# Binder mutants against UPF0225 protein JT25_000820

Target, UPF0225 protein JT25_000820: MTTITDNTETCICGSGLHYQECCGRYHSGEHYPPTAEALMRSRFSAYARRDVDYLLNTWDTSKRPAAIDFSKETAQWQKLAIVGTKKGAAHDSKGIVEFKAFYRQDGEDYFMHEISRFVKTDSRWLYLDGVIKSAGKVAAATDTGKNAPCACGSGKKFKRCCGR

Starting design, an 87-residue minibinder: SELARYYERLAEEAEGDREALEEIMEEILEEALEDFDEGNDEDEDELFELYREIQYHFFKKFLRKLKHFTQRLLFHLRSGEYLIRRR

Computed backbone of the complex, before any changes:
């Protein structure tokens, strides 16, 4: 029995499109991401699929790691939320994407809130580097008000953190 | 740059004060994003590097508790460690 294909699934990057019409077009090499945001979404999907080649091939050489070893990683990426961008349009040469990435590991939900830099080299967007603004557990929230402290432990109001 | 040296001094003076260090790091990031819009690549890079250095140096205990979760997190930890070694 073959596994269920993922070509009809909604893309994990949060675009609302099916994978084959979103990040799948970038992973196959049919198209290059036209913006920094599109690249970020495709790299998140690649992390979820453990696509080492795509991650390395879309990484600026000045910061690219020698290898990525997913063999001991148990994280299951869940969703991506784009918080905002600065530049990174098709005509720009630099871009900033701020995002929250959510994953499950060992029965617990976690998040990373990051700001990442992107550069366009030879007409292709590449990931450069970034910083972590915050990271931690997402509490098992049942009744968090919009103005309550966020269950992720950031200290910010829920509506301005995980509730966005 | 003078801005990076300013924040570096503030962070050294705030050693042991977690809330002050967090505020300094937020200011560094805001300045880095403002410099990004102005197209000043040297200041932008320096401020991003300073942010990672401060985070690693002063918050490494927190970051190390997270280091076994994802390959992406491992990168941030190694980047900060690498920058500290160069200074």
């Amino acid at each position: 029995m073959t596994t269920i294909t993922d070509n009809t699934e909604t893309c994990i990057c949060g675009s609302g499109l099916h994978y084959q019409e979103c990040c799948g077009r970038y992973h196959s090499g049919e198209h290059y991401p036209p913006t920094a945001e599109a690249l970020m979404r495709s790299r998140f999907s690649a992390y979820a699929r453990r696509d080492v080649d795509y991650l390395l091939n879309t990484w600026d050489t000045s910061k690219r790691p020698a290898a990525i070893d997913f063999s001991k990683e148990t994280a299951q990426w869940q969703k991506l939320a784009i918080v905002g961008t600065k530049k990174g349009a098709a005509h720009d040469s630099k871009g900033i994407v701020e995002f929250k990435a959510f994953y499950r590991q060992d029965g617990e939900d976690y998040f990373m809130h990051e700001i990442s830099r992107f550069v366009k080299t030879d007409s292709r967007w590449l990931y450069l580097d970034g910083v972590i603004k915050s990271a931690g557990k997402v509490a098992a929230a049942t009744d968090t008000g919009k103005n309550a402290p966020c269950a992720c432990g950031s200290g910010k109001k829920f509506k301005r953190c995980c509730g966005r | 740059s003078e801005l990076a040296r300013y924040y570096e001094r503030l962070a050294e003076e705030a050693e042991g004060d977690r809330e002050a260090l967090e505020e300094i790091m937020e200011e560094i990031l805001e300045e880095a994003l403002e410099d990004f819009d102005e197209g000043n690549d040297e200041d932008e890079d320096e401020l991003f590097e300073l942010y990672r250095e401060i985070q690693y140096h002063f918050f490494k205990k927190f970051l190390r508790k997270l280091k076994h979760f994802t390959q992406r997190l491992l990168f941030h930890l190694r980047s900060g460690e690498y920058l500290i070694r160069r200074r």

Every structure and every binding effect described here is computed; none has been measured.

## 1. Q55N/R72V

The first mutant carries Q55N on helix 3 and R72V on helix 4. By the model it is about as likely to bind as the starting design, which stays the best design so far. In the starting design, the side chain of Gln55 hydrogen-bonds to the backbone of the target's Ile132, and the shorter Asn55 all but loses that contact. Arg72 forms a salt bridge with the target's Glu114, hydrogen-bonds to Ser116 and Tyr127, and lies near the like-charged Arg43. Val72 gives up the polar contacts and rests against Tyr47, Trp77 and Met112 instead. The binder also shifts on the target, so the new nonpolar contacts may offset the lost polar ones.

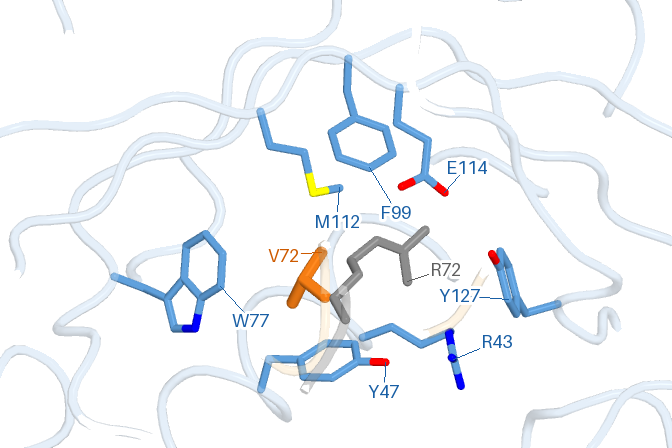
Close-up of R72V, with the old side chain in gray, the new one in orange and target residues including Tyr47, Trp77, Met112, Glu114 and Tyr127 in blue. These views use one predicted model apiece and draw its polar contacts as dashes; the text follows the consensus of the predictions, so the two can differ.

## 2. L33R/F69W/R72K

This mutant combines L33R on helix 2, F69W in the loop before helix 4, and R72K. The modelled interaction is essentially unchanged, and none of the substitutions is kept. Leu33 sits against the target's Lys86, Ile96 and Ile115; Arg33 trades those contacts for a salt bridge with Glu98. Residue 69 has little contact with the target as either Phe or Trp. Lys72 keeps the salt bridge with Glu114, as its positive charge allows, but loses the hydrogen bonds to Ser116 and Tyr127 while gaining contact with Trp77, Phe99 and Met112.

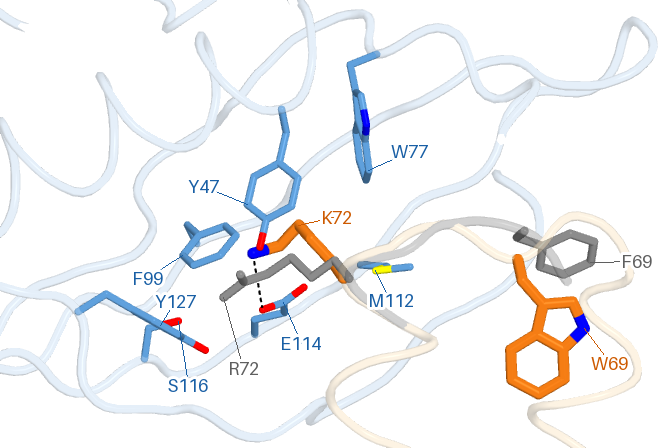
Close-up of R72K and F69W, with the target's Tyr47, Trp77, Phe99, Met112 and Glu114 among the residues drawn.

## 3. L73M/F75R

Here L73M and F75R change neighboring parts of helix 4. The mutant is more likely to bind, by the model, and both substitutions are carried forward. Leu73 touches the target's Met112, while Met73 also reaches Tyr103 and Ile132. Phe75 lies against Trp59; Arg75 keeps that contact and adds Pro65. There are losses elsewhere, including a hydrogen bond from Gln71 to the backbone of Asp69. A plausible reason for the gain is that the long, flexible Met side chain suits this nonpolar patch, but the two substitutions are not separated.

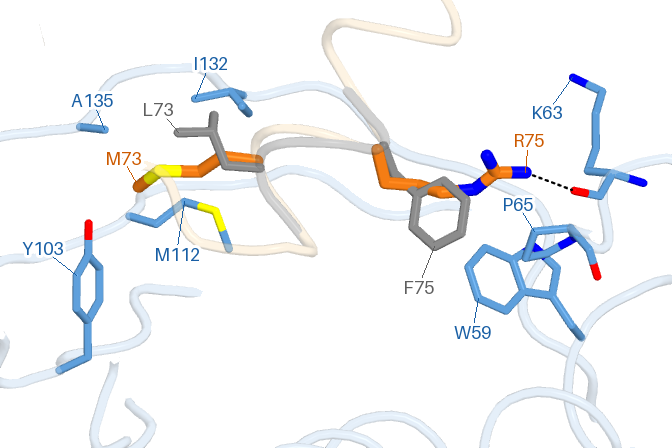
Close-up of F75R and L73M beside the target's Trp59, Pro65, Tyr103, Met112 and Ile132.

## 4. R52K/H76Q

R52K lies on helix 3 and H76Q on helix 4. Predicted binding improves again, and the best design so far now includes Lys52 and Gln76. Arg52 forms a salt bridge with the target's Asp129 but also sits near the positive charges of Lys63 and Arg117. Lys52 keeps the salt bridge and is no longer close to Arg117, though it gives up a hydrogen bond to the backbone of Gly130. Gln76 retains the hydrogen bond that His76 makes to Glu114 and adds one to Tyr127, while losing contact with Ile132. Less crowding of like charges around residue 52 may contribute, although the share of each substitution is unknown.

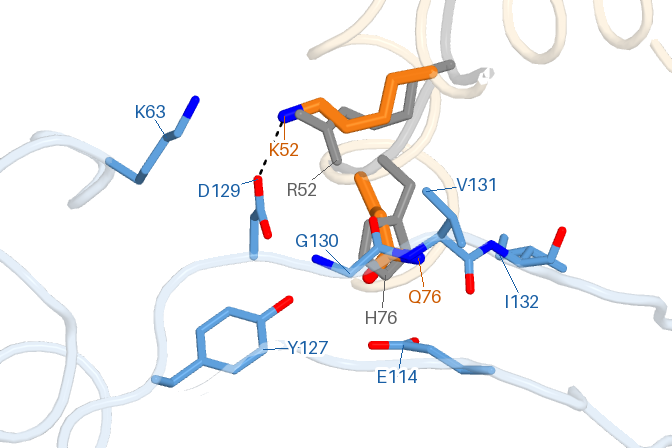
Close-up of H76Q and R52K near the target's Lys63, Glu114, Tyr127, Asp129 and Gly130.

## 5. F36Y/D45W/R72E

The next mutant joins F36Y on helix 2, D45W on helix 3 and R72E on helix 4. It is less likely to bind, by the model, so the best design so far stands. Tyr36 preserves the contacts of Phe36 with the target's Lys86, Lys87, Lys94, Gly95 and Ile96, and adds hydrogen bonds to the backbone of Gly95 and Ile96. Asp45 forms a salt bridge with Arg117, which Trp45 replaces with contacts to Arg117 and Leu128. Glu72 hydrogen-bonds to Tyr47 but cannot form the salt bridge that Arg72 makes with Glu114, since both are acidic. These lost charge pairs may outweigh the gains at residue 36.

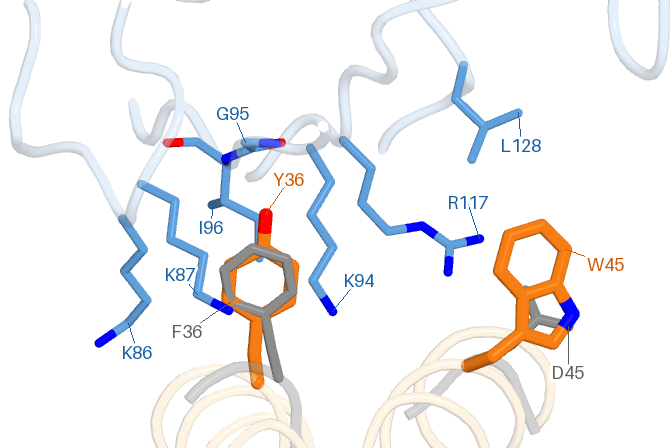
Close-up of F36Y and D45W, showing the target's Lys86, Lys94, Gly95, Ile96, Arg117 and Leu128.

## 6. Q55H/R72H

Q55H and R72H are tested together. The modelled interaction becomes much weaker, and neither substitution is kept. His55 still hydrogen-bonds to the backbone of the target's Ile132 and also touches that residue's side. His72 exchanges the salt bridge with Glu114 for a hydrogen bond, adds another to Tyr47, and touches Met112. On paper little is lost, so the contacts do not explain so large a drop.

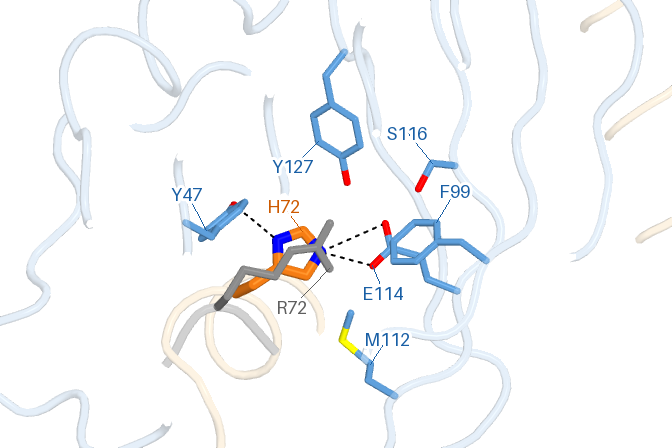
Close-up of R72H with the target's Tyr47, Phe99, Met112, Glu114, Ser116 and Tyr127.

## 7. E34K/R72H

R72H appears again, this time with E34K on helix 2. This mutant is predicted to bind less well than the best design so far, which remains in place. Residue 34 has no steady contact with the target as either Glu or Lys. His72 makes the same contacts as in the previous mutant: hydrogen bonds to the target's Tyr47 and Glu114, and contact with Tyr47 and Met112. Losing the full charge of Arg72 opposite Glu114 could be part of the cause, but E34K may also matter.

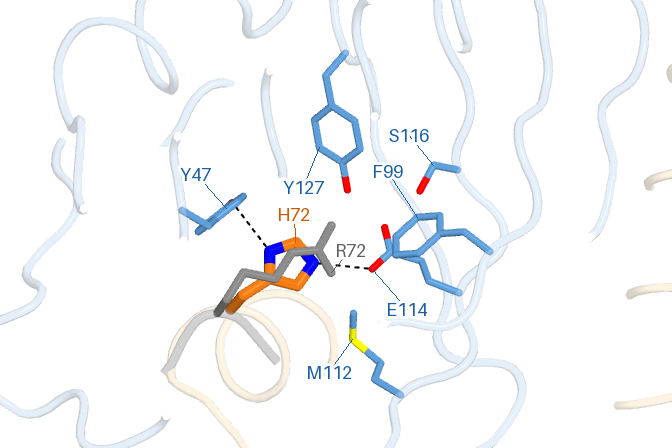
Close-up of R72H, here made alongside E34K, with the target's Tyr47, Met112 and Glu114 among the residues drawn.

## 8. M73L/R75F/Q76H

Three helix 4 residues return to their starting identities through M73L, R75F and Q76H. The model makes this mutant less likely to bind, and Met73, Arg75 and Gln76 stay. The binder shifts. Leu73 now touches the target's Trp59 rather than Tyr103, Met112 and Ile132; Phe75 has no steady contact; and His76 loses its hydrogen bonds to Glu114 and Tyr127. Phe36, on helix 2, also leaves Lys86 and Lys87. The result agrees with the earlier gains, without showing which residue matters most.

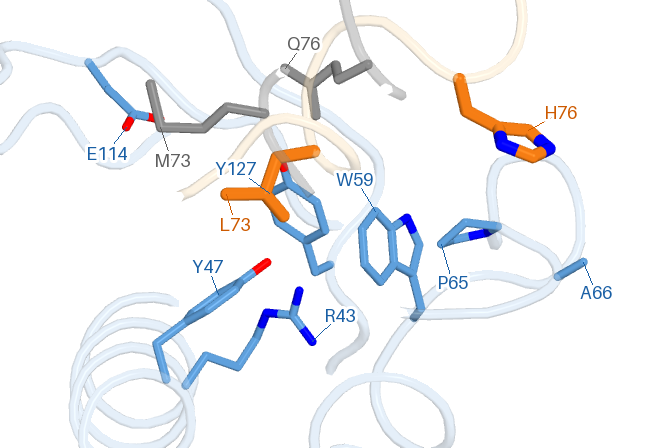
Close-up of M73L and Q76H, with the old binder laid onto the new pose, near the target's Tyr47, Trp59, Pro65, Glu114 and Tyr127.

## 9. E22L/Y51E

E22L is on helix 2 and Y51E on helix 3. Predicted binding falls sharply, and the best design so far is unchanged. Glu22 has no steady contact with the target. Tyr51 lies against the target's Val131, and its side chain hydrogen-bonds to the backbone of Ile132. With Glu51 in its place, the model no longer settles on a reliable placement for the binder, so the new contacts cannot be read. Putting a charged side chain where an aromatic one met Val131 is a likely cause, though E22L is not ruled out.

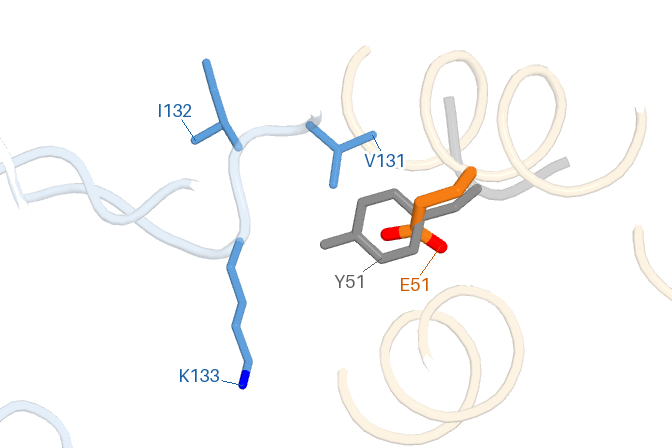
Close-up of Y51E beside the target's Val131, Ile132 and Lys133.

## 10. D37N/F58N/R75V

This mutant has D37N on helix 2, F58N on helix 3 and R75V on helix 4. It is far less likely to bind, by the model, and is set aside. Asp37 forms a salt bridge with the target's Lys86; the neutral Asn37 cannot, and only its backbone hydrogen-bonds to Lys87. Phe58 has no steady contact with the target before or after the change. Val75 still touches Trp59 but not Pro65. The binder shifts as well, and Leu33 and Phe36 both leave Lys86. Loss of the Asp37 charge pair may contribute, but the three effects cannot be separated.

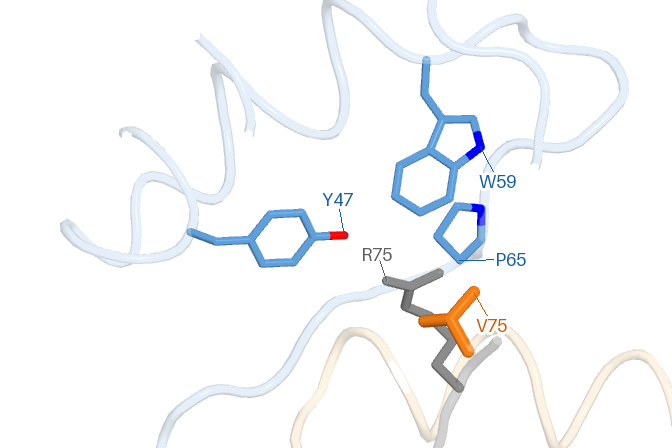
Close-up of R75V beside the target's Tyr47, Trp59 and Pro65.

## 11. K52R/R75L

K52R restores the starting residue on helix 3, and R75L places another nonpolar side chain on helix 4. The modelled interaction weakens, so Lys52 and Arg75 remain. Arg52 keeps the salt bridge with the target's Asp129 but again comes close to Arg117 as well as Lys63. Leu75 holds on to Trp59 and Pro65 and gains Ile68. Since residue 75 loses no contact, the renewed like-charge crowding at residue 52 is one possible reason.

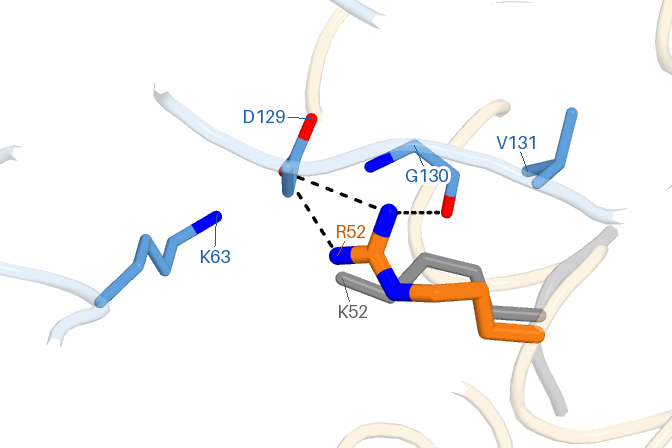
Close-up of K52R near the target's Lys63, Asp129, Gly130 and Val131.

## 12. L66Q/H68G/S79E

L66Q and H68G alter the loop before helix 4, and S79E lies farther along that helix. By the model this mutant is more likely to bind, and all three substitutions are carried forward. Residue 66 has no steady contact with the target in either form. His68 touches and hydrogen-bonds to Tyr110; Gly68 loses both interactions but keeps the backbone hydrogen bond to Tyr103. The backbone of Phe69 gains one to Gln105. Glu79 sits near the like-charged Asp129, which should not help by itself. The contacts leave the source of the improvement unclear.

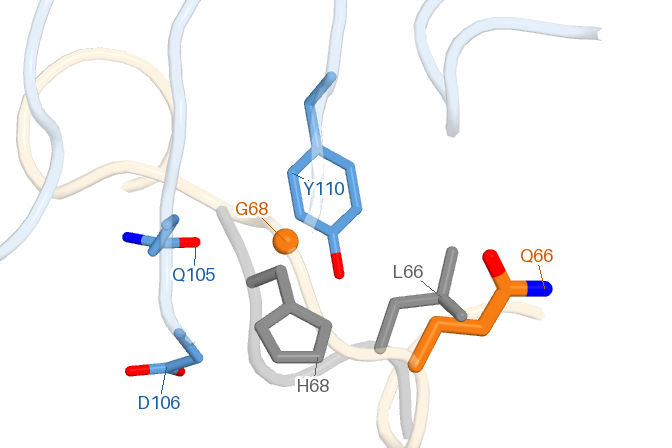
Close-up of H68G and L66Q near the target's Gln105, Asp106 and Tyr110.

## 13. L29I/F69L/R85K

L29I on helix 2, F69L in the loop and R85K near the end of helix 4 make up this mutant. Its predicted binding is about level with the best design so far, which does not change. Leu29 touches the target's Ile115 and Lys133, whereas Ile29 touches Val131. Residue 69 keeps its hydrogen bond to Gln105 because the backbone makes it, and residue 85 has no steady contact in either form. These are swaps between similar side chains, which fits the small effect.

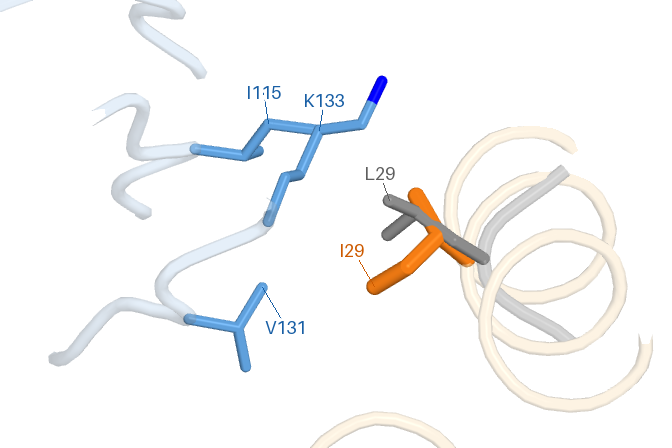
Close-up of L29I with the target's Ile115, Val131 and Lys133.

## 14. D35S/K61N

D35S is on helix 2 and K61N on helix 3. The model sees no real difference in binding, and Asp35 and Lys61 stay. Neither position has steady contact with the target before or after substitution. Leu33 gains contact with the target's Ile96, without a visible benefit.

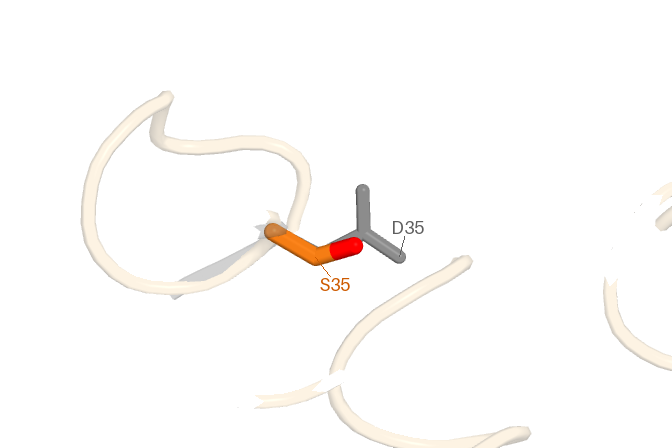
Close-up of D35S, with no target residue close enough to be drawn.

## 15. F69L/R72H

F69L and R72H, each seen before in other company, now appear together. The mutant is as likely to bind as the best design so far, by the model, and does not replace it. Leu69 keeps the backbone hydrogen bond to the target's Gln105. His72 again gives up the salt bridge with Glu114 for hydrogen bonds to Glu114 and Tyr47, plus contact with Met112. R72H therefore need not be harmful in every setting.

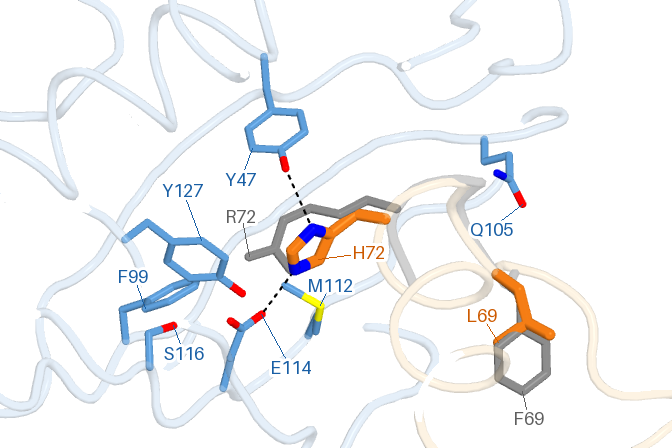
Close-up of R72H and F69L, showing the target's Tyr47, Gln105, Met112 and Glu114 among others.

## 16. E30Y/G68F/E79R

This mutant brings E30Y on helix 2, G68F in the loop and E79R on helix 4. It is predicted to bind less well, and the best design so far is retained. Residue 30 has no steady contact as Glu or Tyr. Phe68 keeps the backbone hydrogen bond to the target's Tyr103 and adds contact with Tyr110, Ala135 and Gly136. Arg79 moves away from the like charge of Asp129 but comes near that of Lys63. Meanwhile Phe36 loses contact with Lys86, Lys87 and Gly95. The bulk of Phe68 may disturb the fit elsewhere, although this is uncertain.

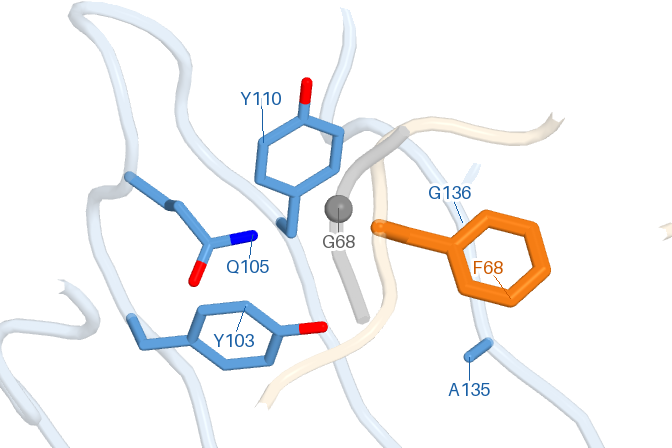
Close-up of G68F near the target's Tyr103, Gln105, Tyr110, Ala135 and Gly136.

## 17. F48R/E49N

F48R and E49N are adjacent on helix 3. The modelled interaction gets weaker, and neither is kept. Phe48 lies against the target's Ile115, Arg117 and Val131. Arg48 hydrogen-bonds to the backbone of Ile115 but loses the contact with Val131 and brings a positive charge close to Arg117. Residue 49 has little contact in either form. Charge repulsion and the loss of a nonpolar contact offer a likely explanation.

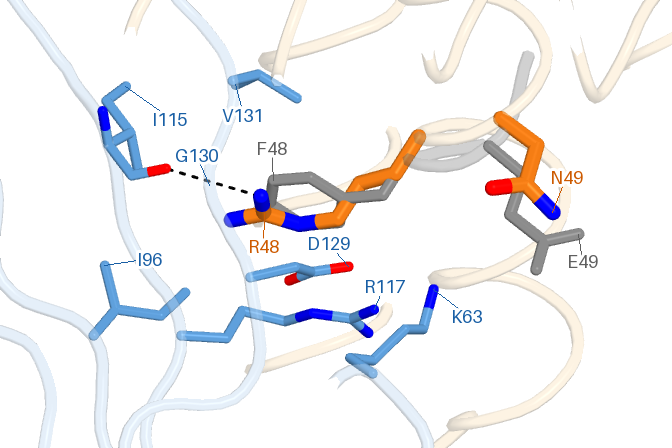
Close-up of F48R and E49N near the target's Ile115, Arg117, Asp129 and Val131.

## The best design overall

The best design overall is the L66Q/H68G/S79E mutant, which also carries L73M/F75R and R52K/H76Q. By the model it is far more likely to bind than the starting design.

Final design: SELARYYERLAEEAEGDREALEEIMEEILEEALEDFDEGNDEDEDELFELYKEIQYHFFKKFLRKQKGFTQRMLRQLREGEYLIRRR

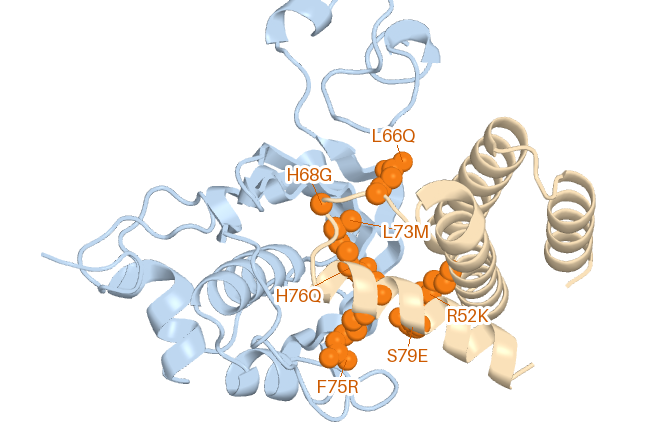
The whole final complex, with the target in pale blue, the binder in pale orange, and side chains that differ from the starting design as orange spheres.

## What this target favors in a binder

The predictions favor a nonpolar core on helices 2 and 3. Phe36 and Phe48 meet a surface of nonpolar residues and lysine or arginine side chains, and Tyr51 combines contact with Val131 and a hydrogen bond to the backbone of Ile132. Replacing Phe48 with Arg or Tyr51 with Glu coincides with weaker predicted binding. Leu29 and Leu33 look more tolerant.

Around this core, acidic residues suit the target's basic patch: Asp37 faces Lys86, Asp41 and Glu44 face Lys94, and Glu44 and Asp45 face Arg117. Mutants that lose the charge at residue 37 or 45 do worse, though always with other changes present. At residue 52, Lys appears preferable to Arg, pairing with Asp129.

On helix 4, the predictions favor Met73 against Met112 and Ile132, Arg75 against Trp59 and Pro65, and Gln76 near Glu114. Phe, Leu and Val at residue 75 all appear in weaker mutants. Arg72 pairs with Glu114, yet Val, Lys and His can each match it in some combinations, so it is helpful rather than proven essential. Gln55 is best left alone: Asn brings no gain, and His appears in a much weaker mutant. In the loop, a small Gly68 is compatible with the best result, while residue 69 tolerates change.

The main things to avoid are positive charge near Arg117, acidic side chains in the nonpolar core, and loss of the acidic residues facing the lysines. Because every mutant combines substitutions, these remain leanings of the model, not settled rules for single residues.